# Exploring a minibinder against a Streptomyces SRPBCC protein

The target is an SRPBCC domain-containing protein from Streptomyces. The site combines a largely polar stretch of strand with loops and helical segments rich in nonpolar side chains.

Target sequence: MREISTYVDVDAGPGLVWEVLTDFTRYPDWNPYIRAVTGEIQVGATLALQTQPAKGRPVNFKARVTAVTEGVEIRWAGGLPIPGLFGGDHGFALNPHNGGTRVVQDERFSGLLVPVMSSISIIDRTLENFERMNQPLKEWVEAKASAGAGR

Starting minibinder, 92 residues: SNKITKLVIAIEALIVAVKALIARSEKDGDKELTSNLYLIELILQAQVKKLKSVNADPRVSARRKQAVYNESDRAARILSPYVAKVEREANQ

Computed backbone of the complex, before any changes:
Amino acid sequence: MREISTYVDVDAGPGLVWEVLTDFTRYPDWNPYIRAVTGEIQVGATLALQTQPAKGRPVNFKARVTAVTEGVEIRWAGGLPIPGLFGGDHGFALNPHNGGTRVVQDERFSGLLVPVMSSISIIDRTLENFERMNQPLKEWVEAKASAGAGR
Amino acid sequence: SNKITKLVIAIEALIVAVKALIARSEKDGDKELTSNLYLIELILQAQVKKLKSVNADPRVSARRKQAVYNESDRAARILSPYVAKVEREANQ
């Protein structure tokens, strides 16, 4: 098993961060990596995702929602359609931090192909793509917080 | 080295099959299968590159050559049945 993790600190409460993360219709407006998500935010539901790595073609896949705790955590898991071959469990966790929110992204990779995937840098490239989401998420959430406060 | 050359040939044949399946799945509009097959192609291409690299360099230890061989052989054995299944379904 291989695990990757990154985080960003956002100057807004977890509730607003949660609203942004779960509003899939706006992902094309801010998220350079996760370009589209469709499906229900409910444990057991299937999401259809399209991602755009910094290099390479778009990736289209389905994932099952594995955890949803409002304002705290959302996770989904997908992989190749043969059990035990290759999978990833990706999540966002929201932790109160210094009057705002620390948003932690992680993914746990599993399966027989993990050593091969690691040896060809695909897992490291995935971390780089997760990091690409950090500043846009921060900026989008904080802009939304400012617009609300101005009213 | 003969063993590595034979494995490269086997994996290259598998890559040809995968590329043909990618073209068909794109034509059929099956985006998920296309993405799965693309991942499989990337893995197999990387293994061929590693095998050729260790085979061409006489300074690479026998232990390292064997490790690259074992990794590549395992990947091929794991992926070949899936490719064959997709081929059968596409031909039916």

All structures and outcomes here are computed, with no binding measured at the bench. Each mutant carries one binder change and is compared with the reference, the best design up to that point.

## Tyr82Phe

Problem: Tyr82, on the binder's third helix, rests against target Pro81 and Ile82. What happens without its hydroxyl?

Solution: The change is predicted to be neutral and is not kept. Phenylalanine touches the same pair, suggesting that the ring does the packing.

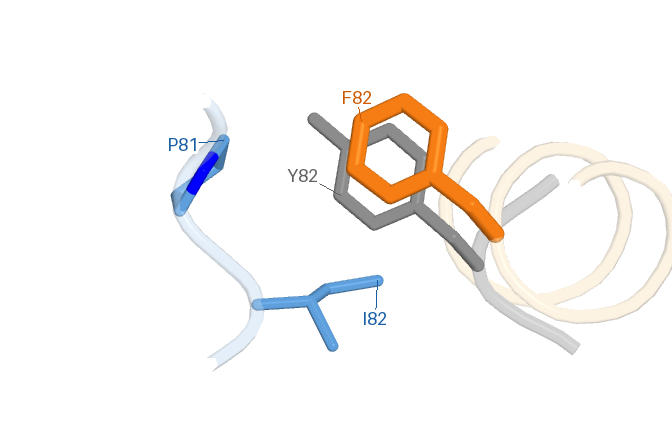
Tyr82Phe, with the old side chain in gray, the new in orange, and target Pro81 and Ile82 in blue. These views use one predicted model apiece and draw its polar contacts as dashes; a bond that most other predictions lack is treated as absent in the text.

## Ser35Thr

Problem: In the second helix, binder Ser35 sits against target Val59 and Asn60, hydrogen bonding to the latter's backbone. How does threonine compare?

Solution: It ranks far lower, so serine stays. Those contacts persist, and binder Asn36 gains one with target Pro81, leaving the drop unexplained. The extra methyl may fit poorly beside the strand.

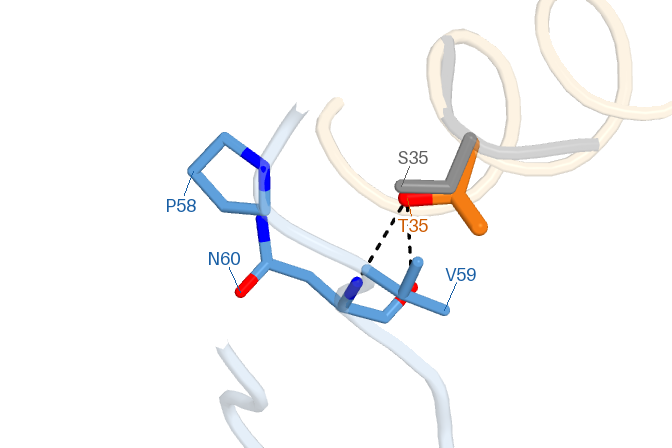
Ser35Thr with target Pro58, Val59 and Asn60.

## Leu39Asp

Problem: Binder Leu39, one turn along, touches target Leu80 and Met117. What does aspartate do here?

Solution: This mutant comes out far behind in the prediction and is dropped. The binder cannot be placed reliably, plausibly because burying a charge among nonpolar side chains is costly.

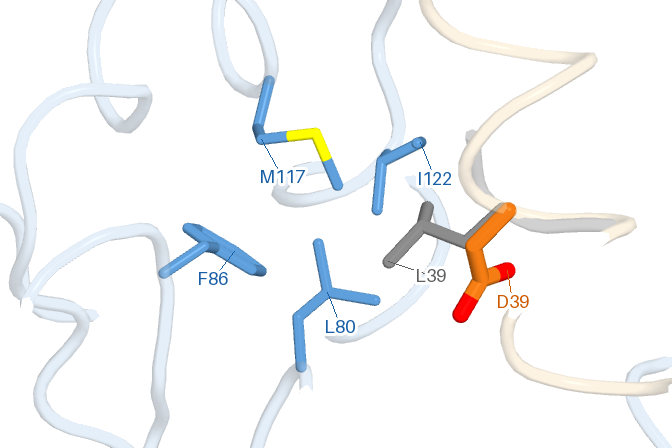
Leu39Asp with target Leu80, Phe86, Met117 and Ile122.

## Glu71Arg

Problem: Glu71, on the binder's third helix, contacts target Val116 and hydrogen bonds to Ser119. Does reversing its charge matter?

Solution: The ranking hardly moves, and the reference stands. Arginine only grazes target Pro115 and Val116, and binder Lys50 loses its own hydrogen bond to target Ser119. Those bonds probably contribute little.

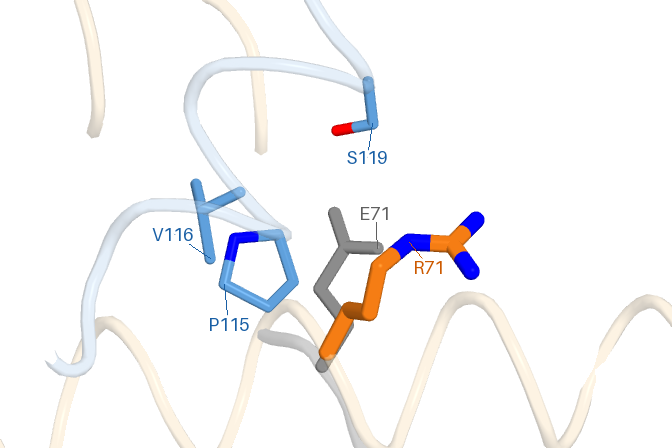
Glu71Arg with target Pro115, Val116 and Ser119.

## Ser35Tyr

Problem: What if tyrosine replaces binder Ser35, beside target Val59 and the Asn60 backbone?

Solution: The predicted effect is strongly negative, and serine remains. No dependable pose emerges, perhaps because a ring cannot fit where helix and strand approach so closely.

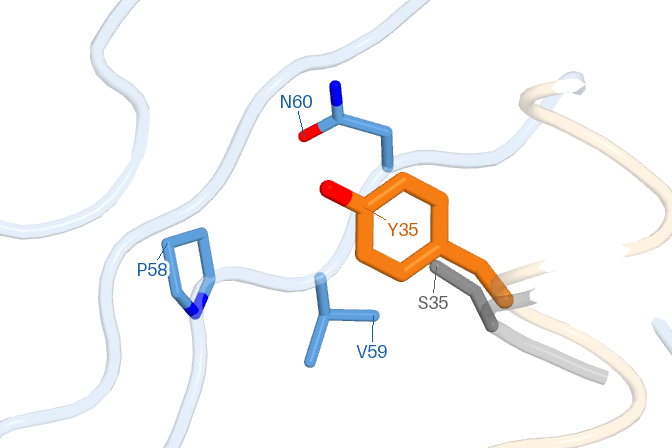
Ser35Tyr with target Pro58, Val59 and Asn60.

## Glu32Val

Problem: Glu32, on the binder's second helix, forms a salt bridge with target Lys62. How does an uncharged valine fare?

Solution: Valine is expected to help, and this mutant becomes the reference. It settles against target Asn60 and Phe61 instead. Covering the strand may be worth more than a salt bridge that competes with water.

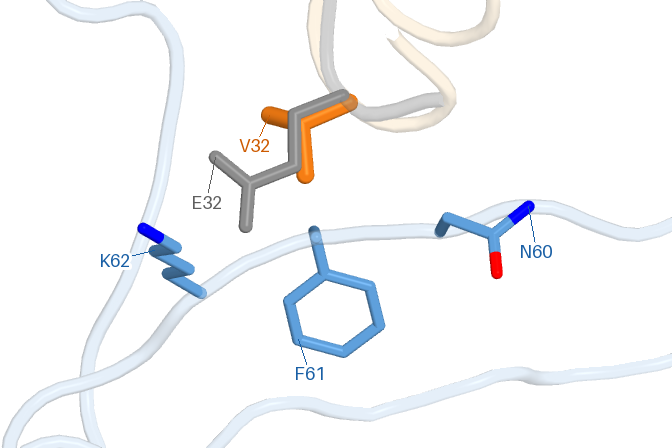
Glu32Val with target Asn60, Phe61 and Lys62.

## Val8Ile

Problem: Binder Val8, in the first helix, makes no consistent contact with the target. Does an extra carbon register?

Solution: The mutant ranks about level with the reference and is set aside. Isoleucine also stays off the interface, which likely explains the tie.

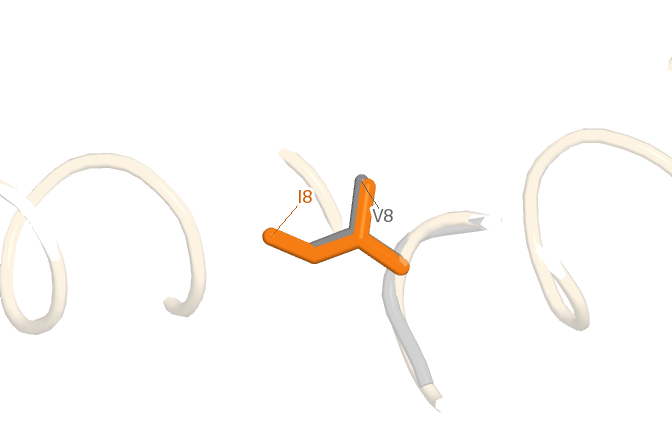
Val8Ile, with no target residue near enough to draw.

## Lys31Glu

Problem: Lys31, on the binder's second helix, leans on target Asn60. What follows from making it acidic?

Solution: Glutamate is predicted to be deleterious, so lysine stays. The new side chain keeps the contact and even hydrogen bonds to Asn60, so contacts do not explain the result.

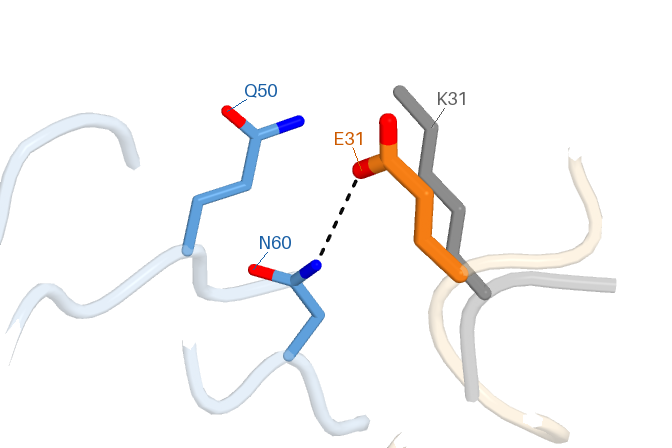
Lys31Glu with target Gln50 and Asn60.

## Glu71Tyr

Problem: In the current reference, binder Glu71 only hydrogen bonds to target Ser119. What does tyrosine make of this position?

Solution: It comes out far ahead in the prediction and joins Val32 in the reference. Tyrosine lies against target Leu112 and Pro115 and hydrogen bonds to the backbone of Leu112 and Val116. A ring tipped with a hydroxyl seems to suit this mix of nonpolar surface and available backbone.

Other contacts rearrange too. Binder Ile40 now meets target Leu80, and binder Ile43 reaches target Leu113 and Val116. Binder Ala46, Lys50 and Ile78 let go of target Ile120, Ser119 and Leu112, respectively.

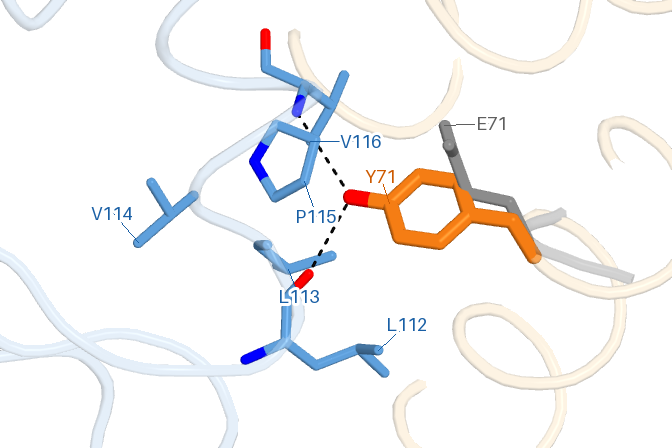
Glu71Tyr with target Leu112, Pro115 and Val116, the old binder overlaid on the new pose.

## Lys19Gln

Problem: Lys19, in the binder's first helix, has no regular partner on the target. Does removing its charge matter?

Solution: The predicted effect is negligible, and lysine is retained. Glutamine finds no partner either, so the interface probably feels little difference.

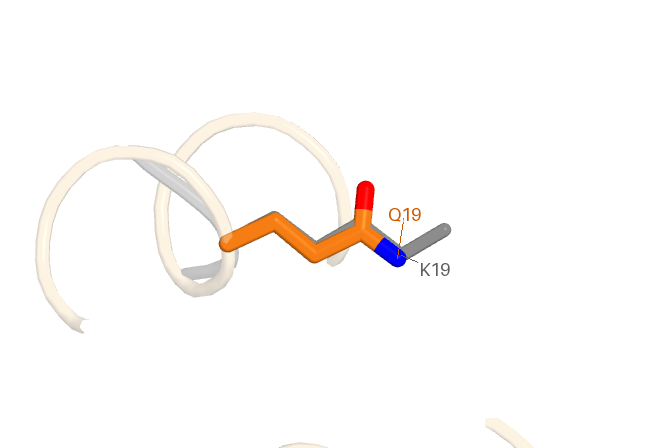
Lys19Gln, with no target residue within drawing distance.

## Asn36Trp

Problem: Binder Asn36, in the second helix, touches target Leu80. How does a much larger tryptophan do?

Solution: The change is expected to hurt and is left out. Tryptophan touches both Leu80 and Pro81 in the target loop, so lost contact is not the explanation. Its bulk may be awkward to accommodate.

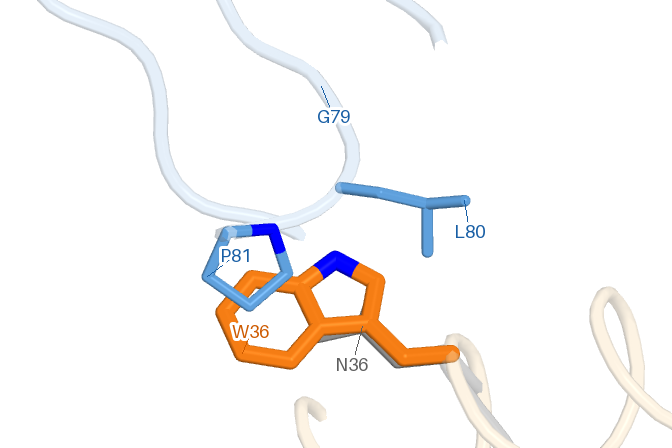
Asn36Trp with target Gly79, Leu80 and Pro81.

## Ile78Tyr

Problem: Ile78, on the binder's third helix, meets target Leu85. What does an aromatic ring do here?

Solution: The two designs rank about equally, and isoleucine stays. Tyrosine keeps the contact and adds target Leu112, apparently without a net benefit.

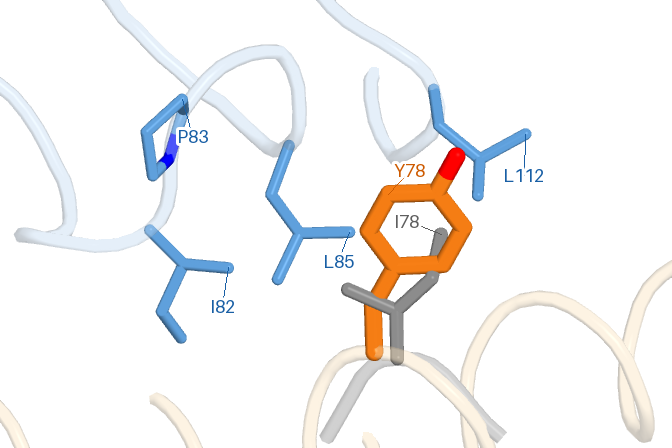
Ile78Tyr with target Ile82, Pro83, Leu85 and Leu112.

## Ser35Ile

Problem: Binder Ser35 still touches target Val59 and bonds to the Asn60 backbone. What about a branched, nonpolar isoleucine?

Solution: The mutant ranks far lower and is discarded. The pose shifts: position 35 loses steady contact, and binder Lys31 and Val32 leave the strand. Binder Ile40 picks up target Ile82, while binder Ile78 gains target Gly84 and Leu112. All three replacements are larger than serine, which points to limited room.

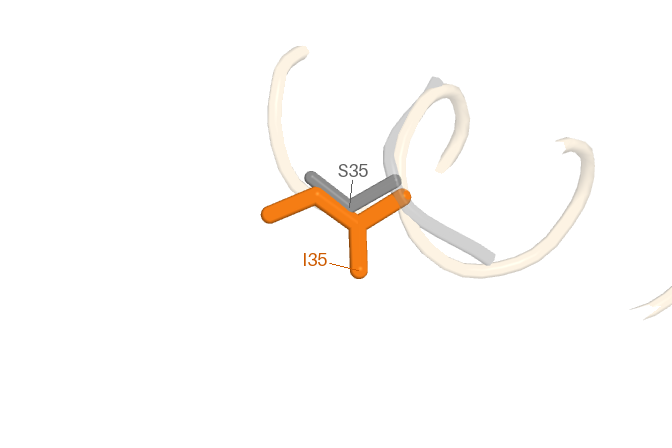
Ser35Ile, with the old binder overlaid on the new pose and no target residue drawn.

## Tyr71Arg

Problem: Binder Tyr71 contacts target Leu112 and Pro115 and hydrogen bonds to nearby backbone. How does arginine compare?

Solution: Arginine comes out behind in the prediction, so tyrosine remains. It merely brushes target Pro115 and Val116, and binder Ile43 loses target Val116. Like the glutamate it matches in the earlier comparison, arginine presumably lacks tyrosine's fit.

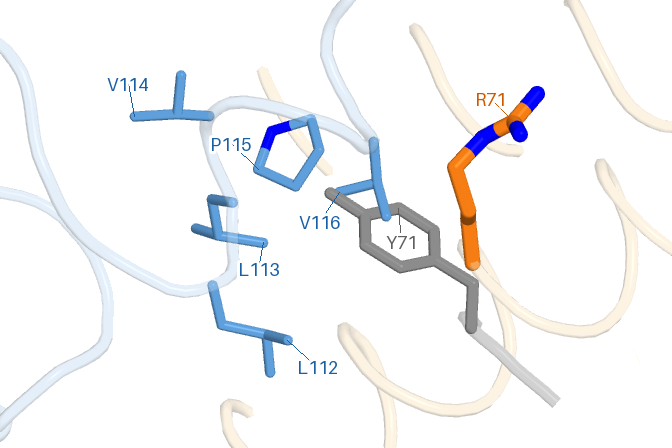
Tyr71Arg with target Leu112, Pro115 and Val116.

## Tyr82Leu

Problem: The ring of binder Tyr82 lies on target Pro81 and Ile82. What happens with leucine instead?

Solution: The change is predicted to be strongly deleterious and is not adopted. Both contacts survive, but binder Tyr71 and Leu79 lose their packing with target Leu112 and Leu85, respectively, while binder Ile78 gains Leu112. Since phenylalanine is tolerated, a ring may help seat the whole helix.

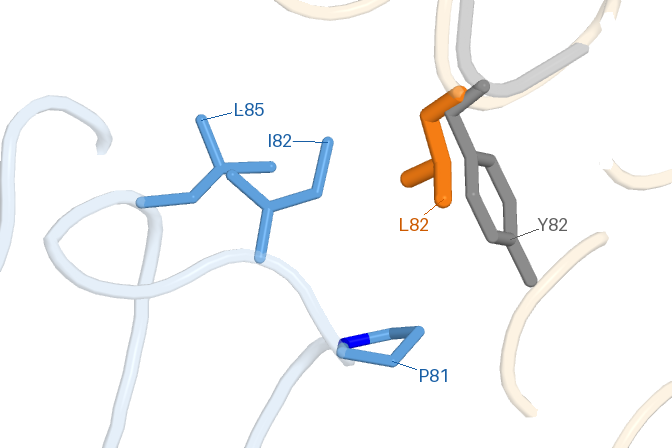
Tyr82Leu with target Pro81, Ile82 and Leu85.

## Ile43Val

Problem: Ile43, on the binder's second helix, nestles among target Leu113, Val116 and Met117. What does trimming one carbon do?

Solution: The predicted effect is positive, and Val43 enters the reference. It keeps all three partners, while binder Leu39 gains target Phe86. The smaller side chain may let the helix settle closer.

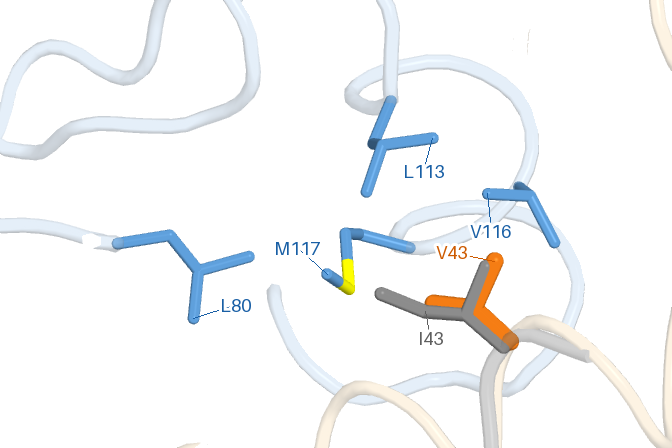
Ile43Val with target Leu80, Leu113, Val116 and Met117.

## Lys31Tyr

Problem: Binder Lys31 still rests on target Asn60. How does tyrosine fare there?

Solution: It is predicted to be neutral, leaving the reference unchanged. Tyrosine makes the same contact, suggesting that a positive charge is dispensable here, although glutamate's negative one may be unwelcome.

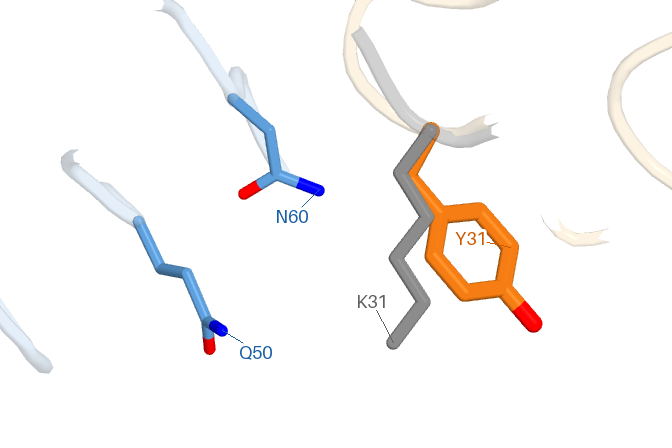
Lys31Tyr with target Gln50 and Asn60.

## Tyr82Ile

Problem: What if isoleucine takes the place of binder Tyr82 against target Pro81 and Ile82?

Solution: This is expected to hurt badly, and tyrosine stays. Isoleucine reaches only target Ile82. Binder Ile40 and Ile78 lose target Leu80 and Leu85, and binder Tyr71 loses its bond to the target's Val116 backbone. A salt bridge from binder Glu26 to target Arg57 appears, but seemingly cannot make up for the missing ring.

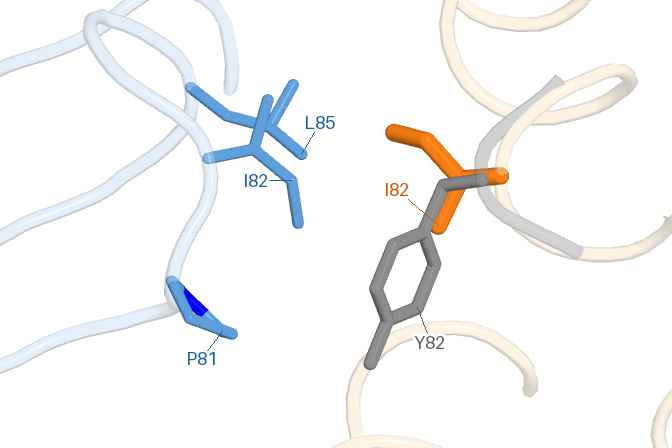
Tyr82Ile with target Pro81, Ile82 and Leu85.

## Glu32Val+Ile43Val+Glu71Tyr

The best design carries these three changes, ranks far higher than the start, and has a confidently predicted interface.

Final sequence: SNKITKLVIAIEALIVAVKALIARSEKDGDKVLTSNLYLIELVLQAQVKKLKSVNADPRVSARRKQAVYNYSDRAARILSPYVAKVEREANQ

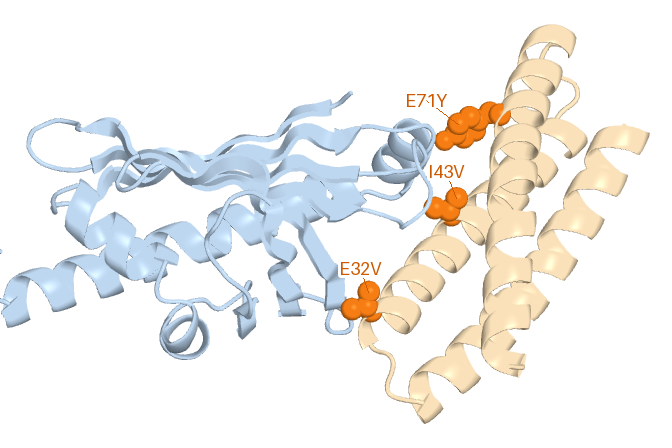
The final complex, with the target in pale blue, the binder in pale orange and the changed side chains as orange spheres.

## What this target wants from a binder

Along the binder's second helix, the predictions favor compact side chains facing the target strand: valine at 32 and, especially, serine at 35 with its backbone hydrogen bond. Further along, they favor nonpolar Leu39 and a modestly sized Val43 against the hydrophobic patch around target Met117.

On the third helix, they favor two rings. Tyrosine at 71 combines packing with hydrogen bonds to the target backbone, while tyrosine or phenylalanine at 82 covers target Pro81 and Ile82.

The predictions argue against enlarging binder position 35, placing an acid at 31 or 39, putting tryptophan at 36, or giving up either ring. An added contact alone does not ensure a higher rank, so each side chain is best judged by how the whole interface responds.